# Mutating a nanobody against an MbtH family protein

The starting design is a 126-residue nanobody with no reliably modelled position on its target, an MbtH family protein from *Streptomyces triticirhizae*. All structures and binding outcomes here are computed, not measured.

Target sequence: MDSITAYARYDADWHIFVHEGDRSLGYCAGHPEEEFDPEDGTAALREGGWEVTGPWVEVPADAPDAEEGQWAAPVVRIAPETETVL

Starting nanobody: QVQLQESGGGLVQAGGSLTLSCAVSGLTFSSYEMGWFRQAPGKEREFVAAINKDGGSTYYTDSVKGRFTISRDNAKNTVFLQMNSLKPEDTAVYYCAAARFFWLGTDDPEVGVYYWGQGTQVTVSS

The predicted pose of the binder on its target:
Amino acid sequence: MDSITAYARYDADWHIFVHEGDRSLGYCAGHPEEEFDPEDGTAALREGGWEVTGPWVEVPADAPDAEEGQWAAPVVRIAPETETVL
Amino acid sequence: QVQLQESGGGLVQAGGSLTLSCAVSGLTFSSYEMGWFRQAPGKEREFVAAINKDGGSTYYTDSVKGRFTISRDNAKNTVFLQMNSLKPEDTAVYYCAAARFFWLGTDDPEVGVYYWGQGTQVTVSS
């Protein structure tokens, strides 16, 4: 089973990148905040169809994935909402 | 109710220019990121450009970089797409879109879109 990880990285704005291993699944860009707020990150991911399934954790500077971002959280894809049948 | 109304489409010769406008009502415009998508005949709708809430950051699909410019006027609740050096492959219906966050580089860039316009036709003849 491939895990999916969201990374929060500051590059002029906070950006959130979603990866499955080496594969990029998308990113959210453009909000000008000075400090990362996990609640905002979780909300942005949910707008993109991702649900955060564990805590946001700081990525150590010497970790193998430190270049991906300063914060990471596990996510799953939210199934698309199906039509409501009446 | 929310309304996104595009204008400025038409027929233009290759190498020409057009400016699209999208007038927005029924929402707090400065709280939304705005964007443009396009759909050519027989193709899926594709992302073209996006602009953040205050206009400080812009994003473009590769095929339009250097030719198209997105901008916004928050006092007039309007987003614009300046299209220069138009090519026949730019022929499409262009849609204005509003989102809280555009999600880019994904298989489904429409997932974050809350509101769509009706579309305006752009036709570029050779």

Numbering is sequential along each chain, not by an antibody scheme. Each candidate is made from, and compared with, the best design so far, called the reference.

## F102M + T106E

Given F102M + T106E, the candidate is expected to fall short of the reference in binding the target. Both mutations lie in CDR3, the binder's third variable loop. Neither design docks convincingly, so contacts cannot explain the difference.

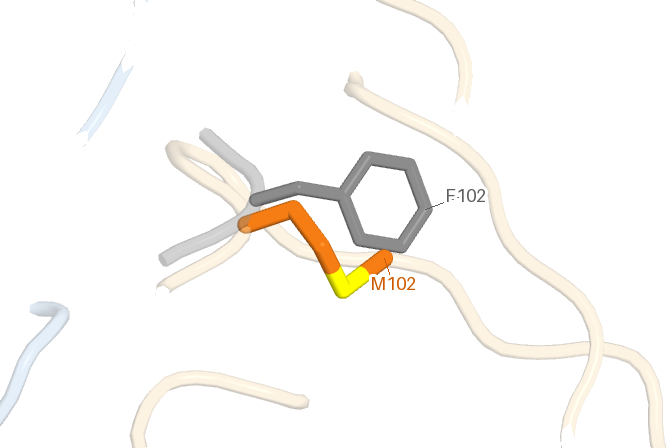
F102M, with no target residue near enough to draw; close-ups show old side chains gray, new ones orange and target residues blue. In every panel, a dashed line is a polar contact in that particular model; a bond that most other predictions lack is treated as absent in the text.

## W103M + D107R

By the model's reckoning, W103M + D107R is a weaker binder than the reference. CDR3 loses a large aromatic ring and has a charge reversed, but with placement still uncertain, neither mutation can be singled out.

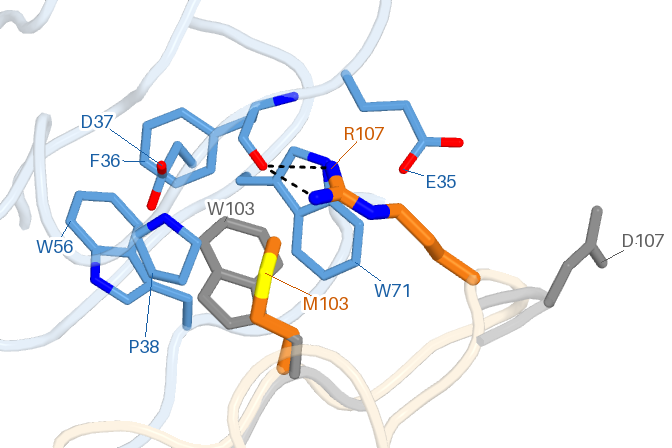
W103M + D107R near target Glu35, Phe36, Asp37 and Trp56, with the old binder laid onto the new pose.

## F101Y

Relative to the reference, F101Y makes the predicted interaction stronger. The binder now settles into a defined pose, with Tyr101 of CDR3 against the target's Cys28, His31 and helical Ala44 and Glu47. A ring tipped with a hydroxyl plausibly suits this partly polar surface better than phenylalanine does. This candidate becomes the reference.

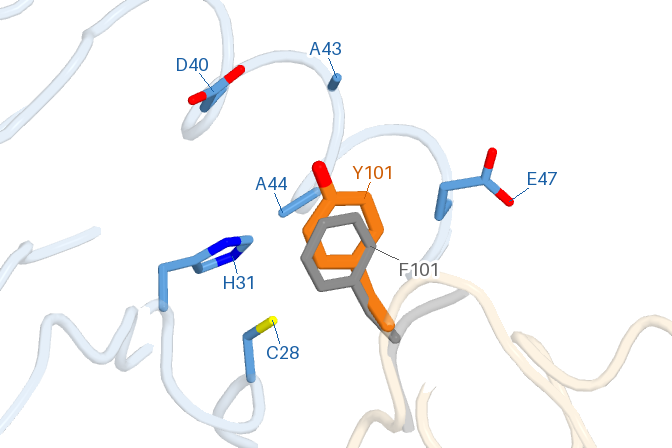
F101Y with target Cys28, His31, Asp40, Ala44 and Glu47.

## E33D

Judged against the reference, E33D confers improved modelled binding. In CDR1, the binder's Glu33 only grazes target Ala29 and Gly30, and the shorter Asp33 grazes Ala29 alone. Such faint contacts leave the gain unexplained. The mutation is carried forward.

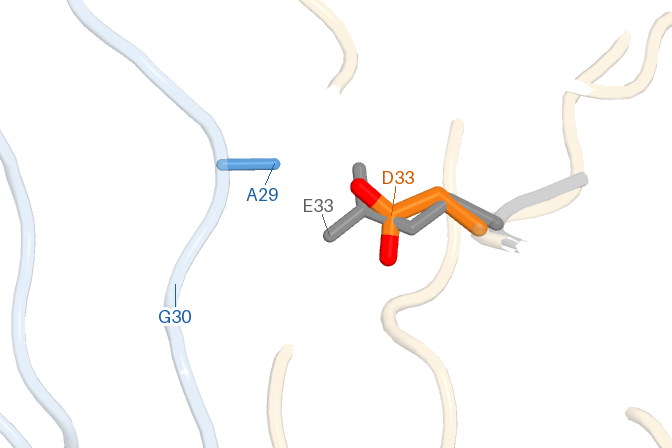
E33D beside target Ala29 and Gly30.

## Y101R

Y101R is predicted to render the binder less sticky toward the target. Arg101 still lies against target Cys28 and Ala44 and forms a salt bridge with Glu47, but leaves His31, which the binder's Lys53 and Arg100 now engage. Binder Trp103 also loses target Ile16, and binder Tyr114 loses Glu47. A charge pair apparently cannot replace the fit of the tyrosine ring, and Tyr101 stays.

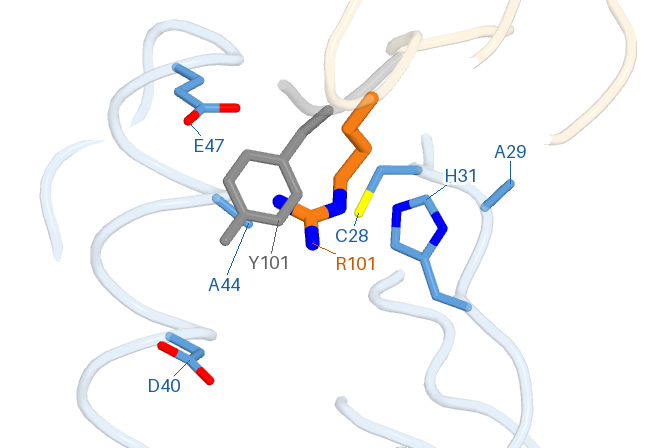
Y101R with target Cys28, His31, Ala44 and Glu47.

## D54E

In the model, D54E probably binds about as well as the reference. The binder's Asp54, in CDR2, brushes target Pro32, while the longer Glu54 approaches the like charge of target Asp13. Any repulsion seems to cost little, and the reference stands.

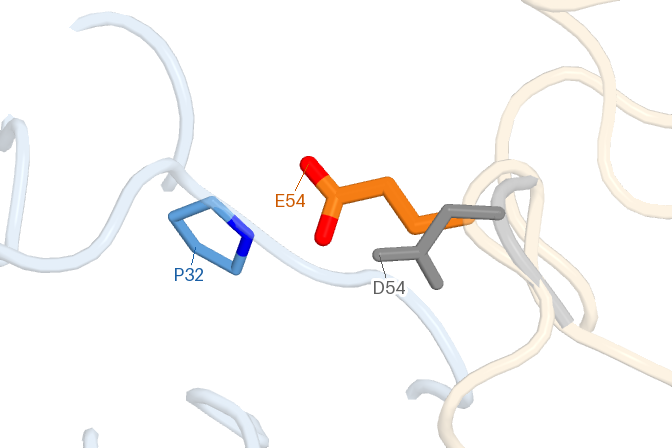
D54E beside target Pro32.

## W103E

Given W103E, the candidate is expected to fall far short of the reference. The binder's Trp103 nestles between target strand residues (Ile16, Val18, Gly26 to Cys28, Trp50) and a helix (Ala44, Leu45, Gly48), and hydrogen-bonds to the Ala44 backbone. With glutamate there is no dependable pose. A smaller, charged side chain presumably can neither fill this largely nonpolar pocket nor tolerate burial in it.

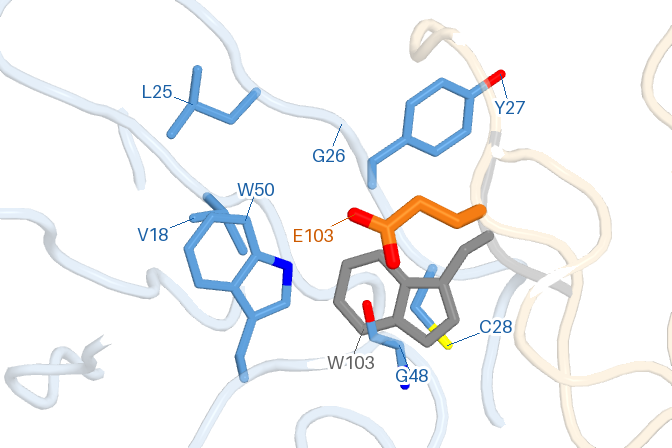
W103E laid onto the earlier pose, with target Val18, Tyr27, Cys28, Gly48 and Trp50.

## Y101K + W103D

By the model's reckoning, Y101K + W103D binds far more weakly than the reference. Charged side chains replace both binder rings that bridge the target's Cys28 and Ala44, and the docking becomes uncertain. Given W103E, losing the tryptophan may be enough, although these mutations are not separated.

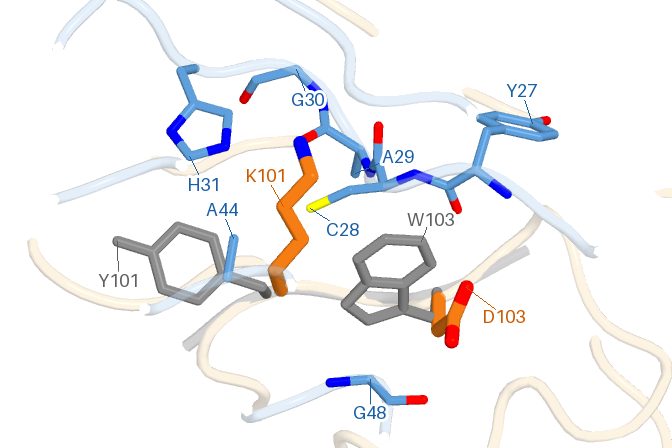
Y101K + W103D laid onto the earlier pose, with target Tyr27, Cys28, His31 and Ala44.

## D54N + G105E

Relative to the reference, D54N + G105E makes the computed interaction stronger. The binder's Asn54 rests against target Pro32, which aspartate only brushed. In CDR3, Gly105 merely skimmed target Leu25 to Tyr27, whereas Glu105 has a side chain to lay against Tyr27. Removing a charge near target Asp13 and adding packing could each help, and both mutations are kept.

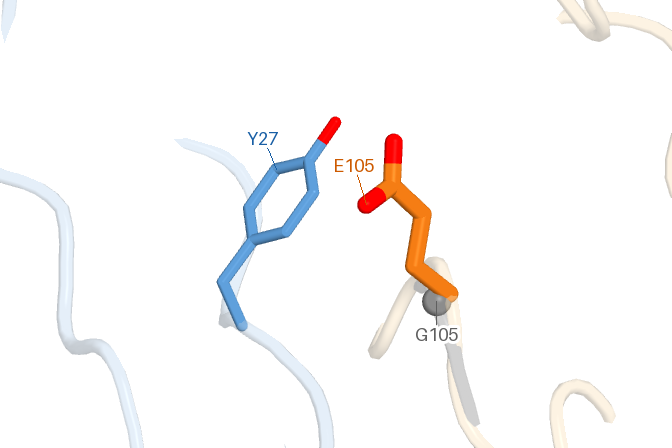
G105E beside target Tyr27.

## S57A + G112M

Judged against the reference, S57A + G112M confers greatly diminished predicted binding. Alanine lacks the hydroxyl through which Ser57 of CDR2 hydrogen-bonds to target Asp13. Met112 in CDR3, like the glycine before it, hardly reaches target Glu47. Binder Val111 loses target Gly48, although Tyr101 gains Ala43. The missing bond, a loop deprived of its flexible glycine, or both may be responsible.

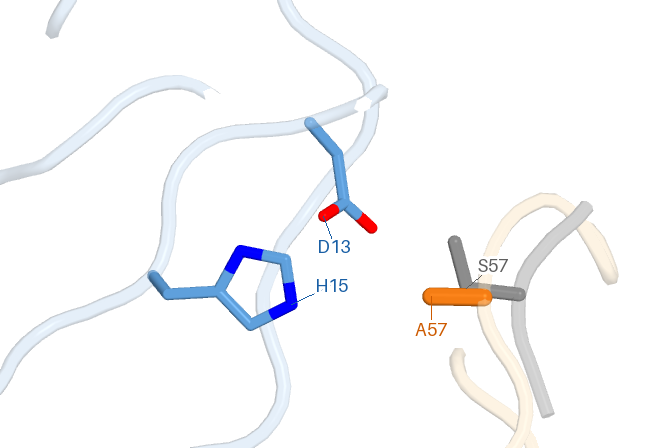
S57A with target Asp13 and His15.

## D107L + Y114N

D107L + Y114N is predicted to render the binder stickier toward the target. In CDR3, Asp107 only grazed target Arg77, and Leu107 makes no lasting contact. Asn114 gives up the tyrosine's hydrogen bond and packing with target Glu47. Elsewhere, binder Tyr101 gains target Ala43 and binder Leu104 gains Ala29, so the benefit may come indirectly from a better-seated loop. The pair enters the reference.

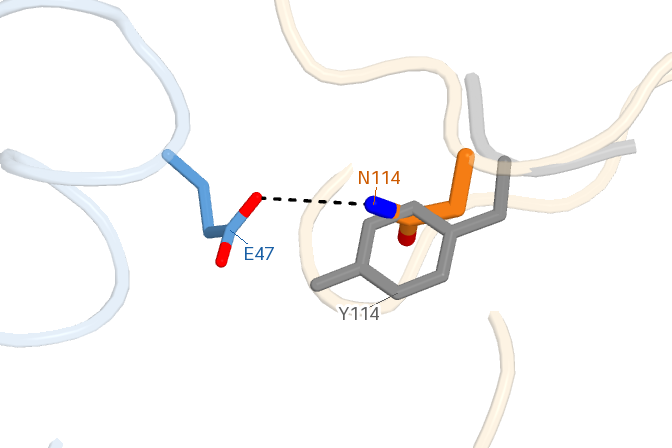
Y114N beside target Glu47.

## F102L

In the model, F102L probably binds much as the reference does. Either residue joins target Ala29 through a hydrogen bond between backbones, which likely explains why the ring is dispensable. Phe102 is retained.

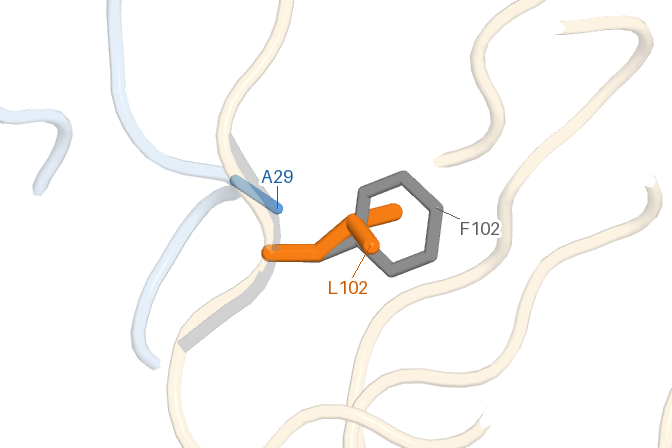
F102L beside target Ala29.

## Y59W + L104M

Given Y59W + L104M, the candidate is expected to bind far less well than the reference. Tyr59 of CDR2 hydrogen-bonds to target His15 and the Gly30 backbone while lying against His15, Tyr27 and Ala29. Trp59 keeps only the packing on Tyr27 and Ala29. The binder's Met104 preserves leucine's backbone bond and packing with Tyr27 but loses Ala29. The absent tyrosine hydroxyl is a plausible cause, though methionine may contribute.

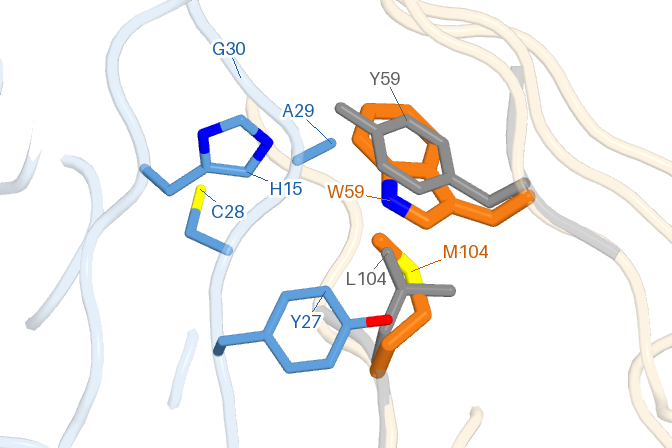
Y59W + L104M with target His15, Tyr27, Ala29 and Gly30.

## W103T + L104Y

By the model's reckoning, W103T + L104Y is a much weaker binder than the reference. No credible pose remains. Threonine is probably too small for the pocket that binder Trp103 fills, and tyrosine may be too bulky where Leu104 meets target Tyr27 and Ala29.

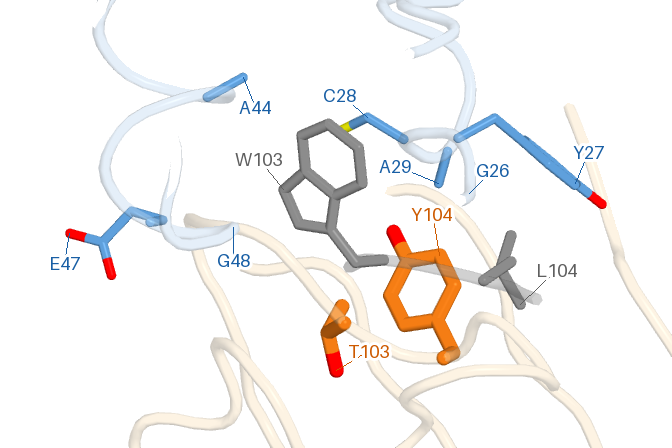
W103T + L104Y laid onto the earlier pose, with target Tyr27, Cys28, Ala29 and Ala44.

## L104I

Relative to the reference, L104I makes the predicted interaction neither appreciably stronger nor weaker. The binder's Ile104 keeps the backbone bond to target Tyr27 and the packing on Tyr27 and Ala29. Either branched aliphatic side chain seems to fit, and Leu104 remains.

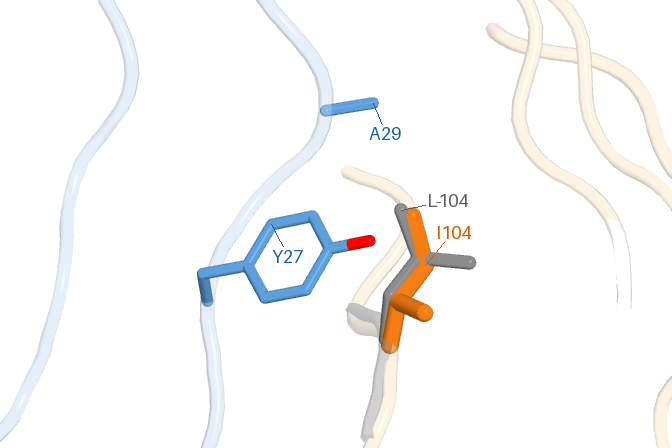
L104I with target Tyr27 and Ala29.

## Y101T + W103F

Judged against the reference, Y101T + W103F confers sharply diminished modelled binding. The pose is again unresolved. Threonine cannot match the reach of binder Tyr101, which in this reference also hydrogen-bonds to target Asp40. Phenylalanine is aromatic, but smaller than tryptophan and without the ring NH to donate to the target's Ala44 backbone. Either loss could matter.

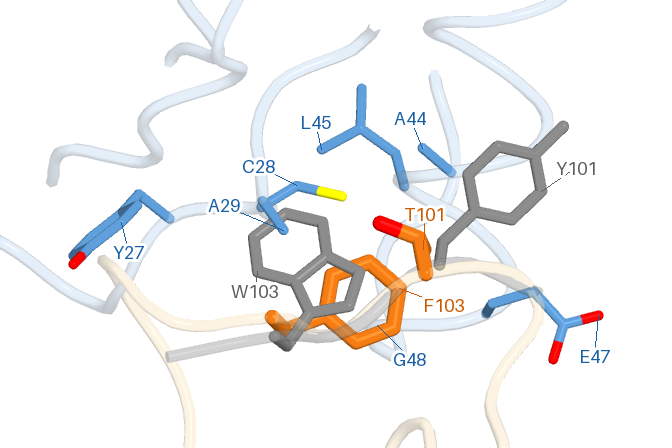
Y101T + W103F laid onto the earlier pose, with target Cys28, Ala44, Leu45 and Glu47.

## S57R + L104W

S57R + L104W is predicted to render the binder far less sticky. Arg57 trades serine's hydrogen bond to target Asp13 for a salt bridge with Asp11. Trp104 holds on to target Tyr27 but shifts from Ala29 to Cys28. Binder Tyr101 gains target Gly30, yet Asn52 loses its bond to the Gly30 backbone and Tyr59 its packing on His15 and Tyr27. The larger side chains may together push CDR2 out of place.

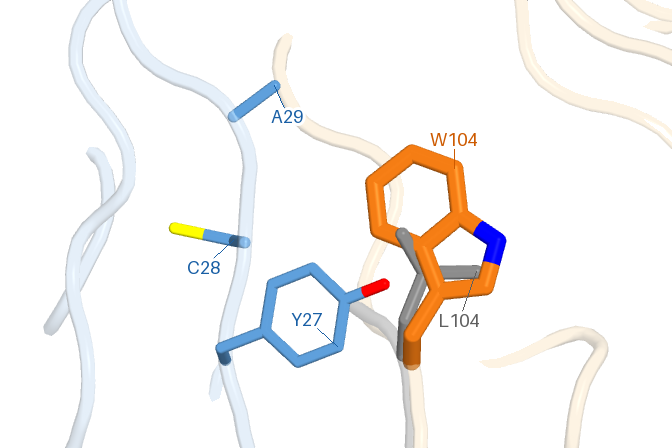
L104W with target Tyr27, Cys28 and Ala29.

## The best design and what the target favors

The best design carries E33D + D54N + F101Y + G105E + D107L + Y114N. It docks confidently and is predicted to bind far better than the start.

Final nanobody: QVQLQESGGGLVQAGGSLTLSCAVSGLTFSSYDMGWFRQAPGKEREFVAAINKNGGSTYYTDSVKGRFTISRDNAKNTVFLQMNSLKPEDTAVYYCAAARYFWLETLDPEVGVNYWGQGTQVTVSS

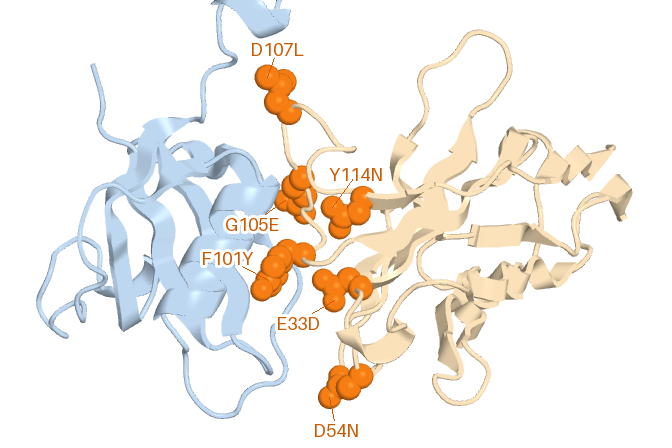
The final complex, with the target pale blue, the binder pale orange and mutated side chains as orange spheres.

The predictions favor a CDR3 anchored by tryptophan at 103, between the target's strands and helix, and tyrosine at 101, spanning target Cys28, His31 and the helix from Asp40 to Glu47. Binder positions 102 and 104 bond through their backbones to target Ala29 and Tyr27. Phenylalanine or leucine serves at 102, and leucine or isoleucine at 104. Binder Glu105 and Val111 add packing on target Tyr27 and Gly48.

In CDR2, the model favors a polar network: Asn52 and Ser57 bond to target Asp13, Tyr59 to His15, and Asn52 and Tyr59 to the Gly30 backbone, with neutral Asn54 against Pro32.

The predictions argue against charge at binder positions 101 or 103 and, on the evidence of paired mutations, against smaller residues there, large rings at 104, or losing the hydroxyls at 57 and 59. Neither candidate that adds a salt bridge improves predicted binding, suggesting that close fit matters more here than pairing with the target's acidic side chains.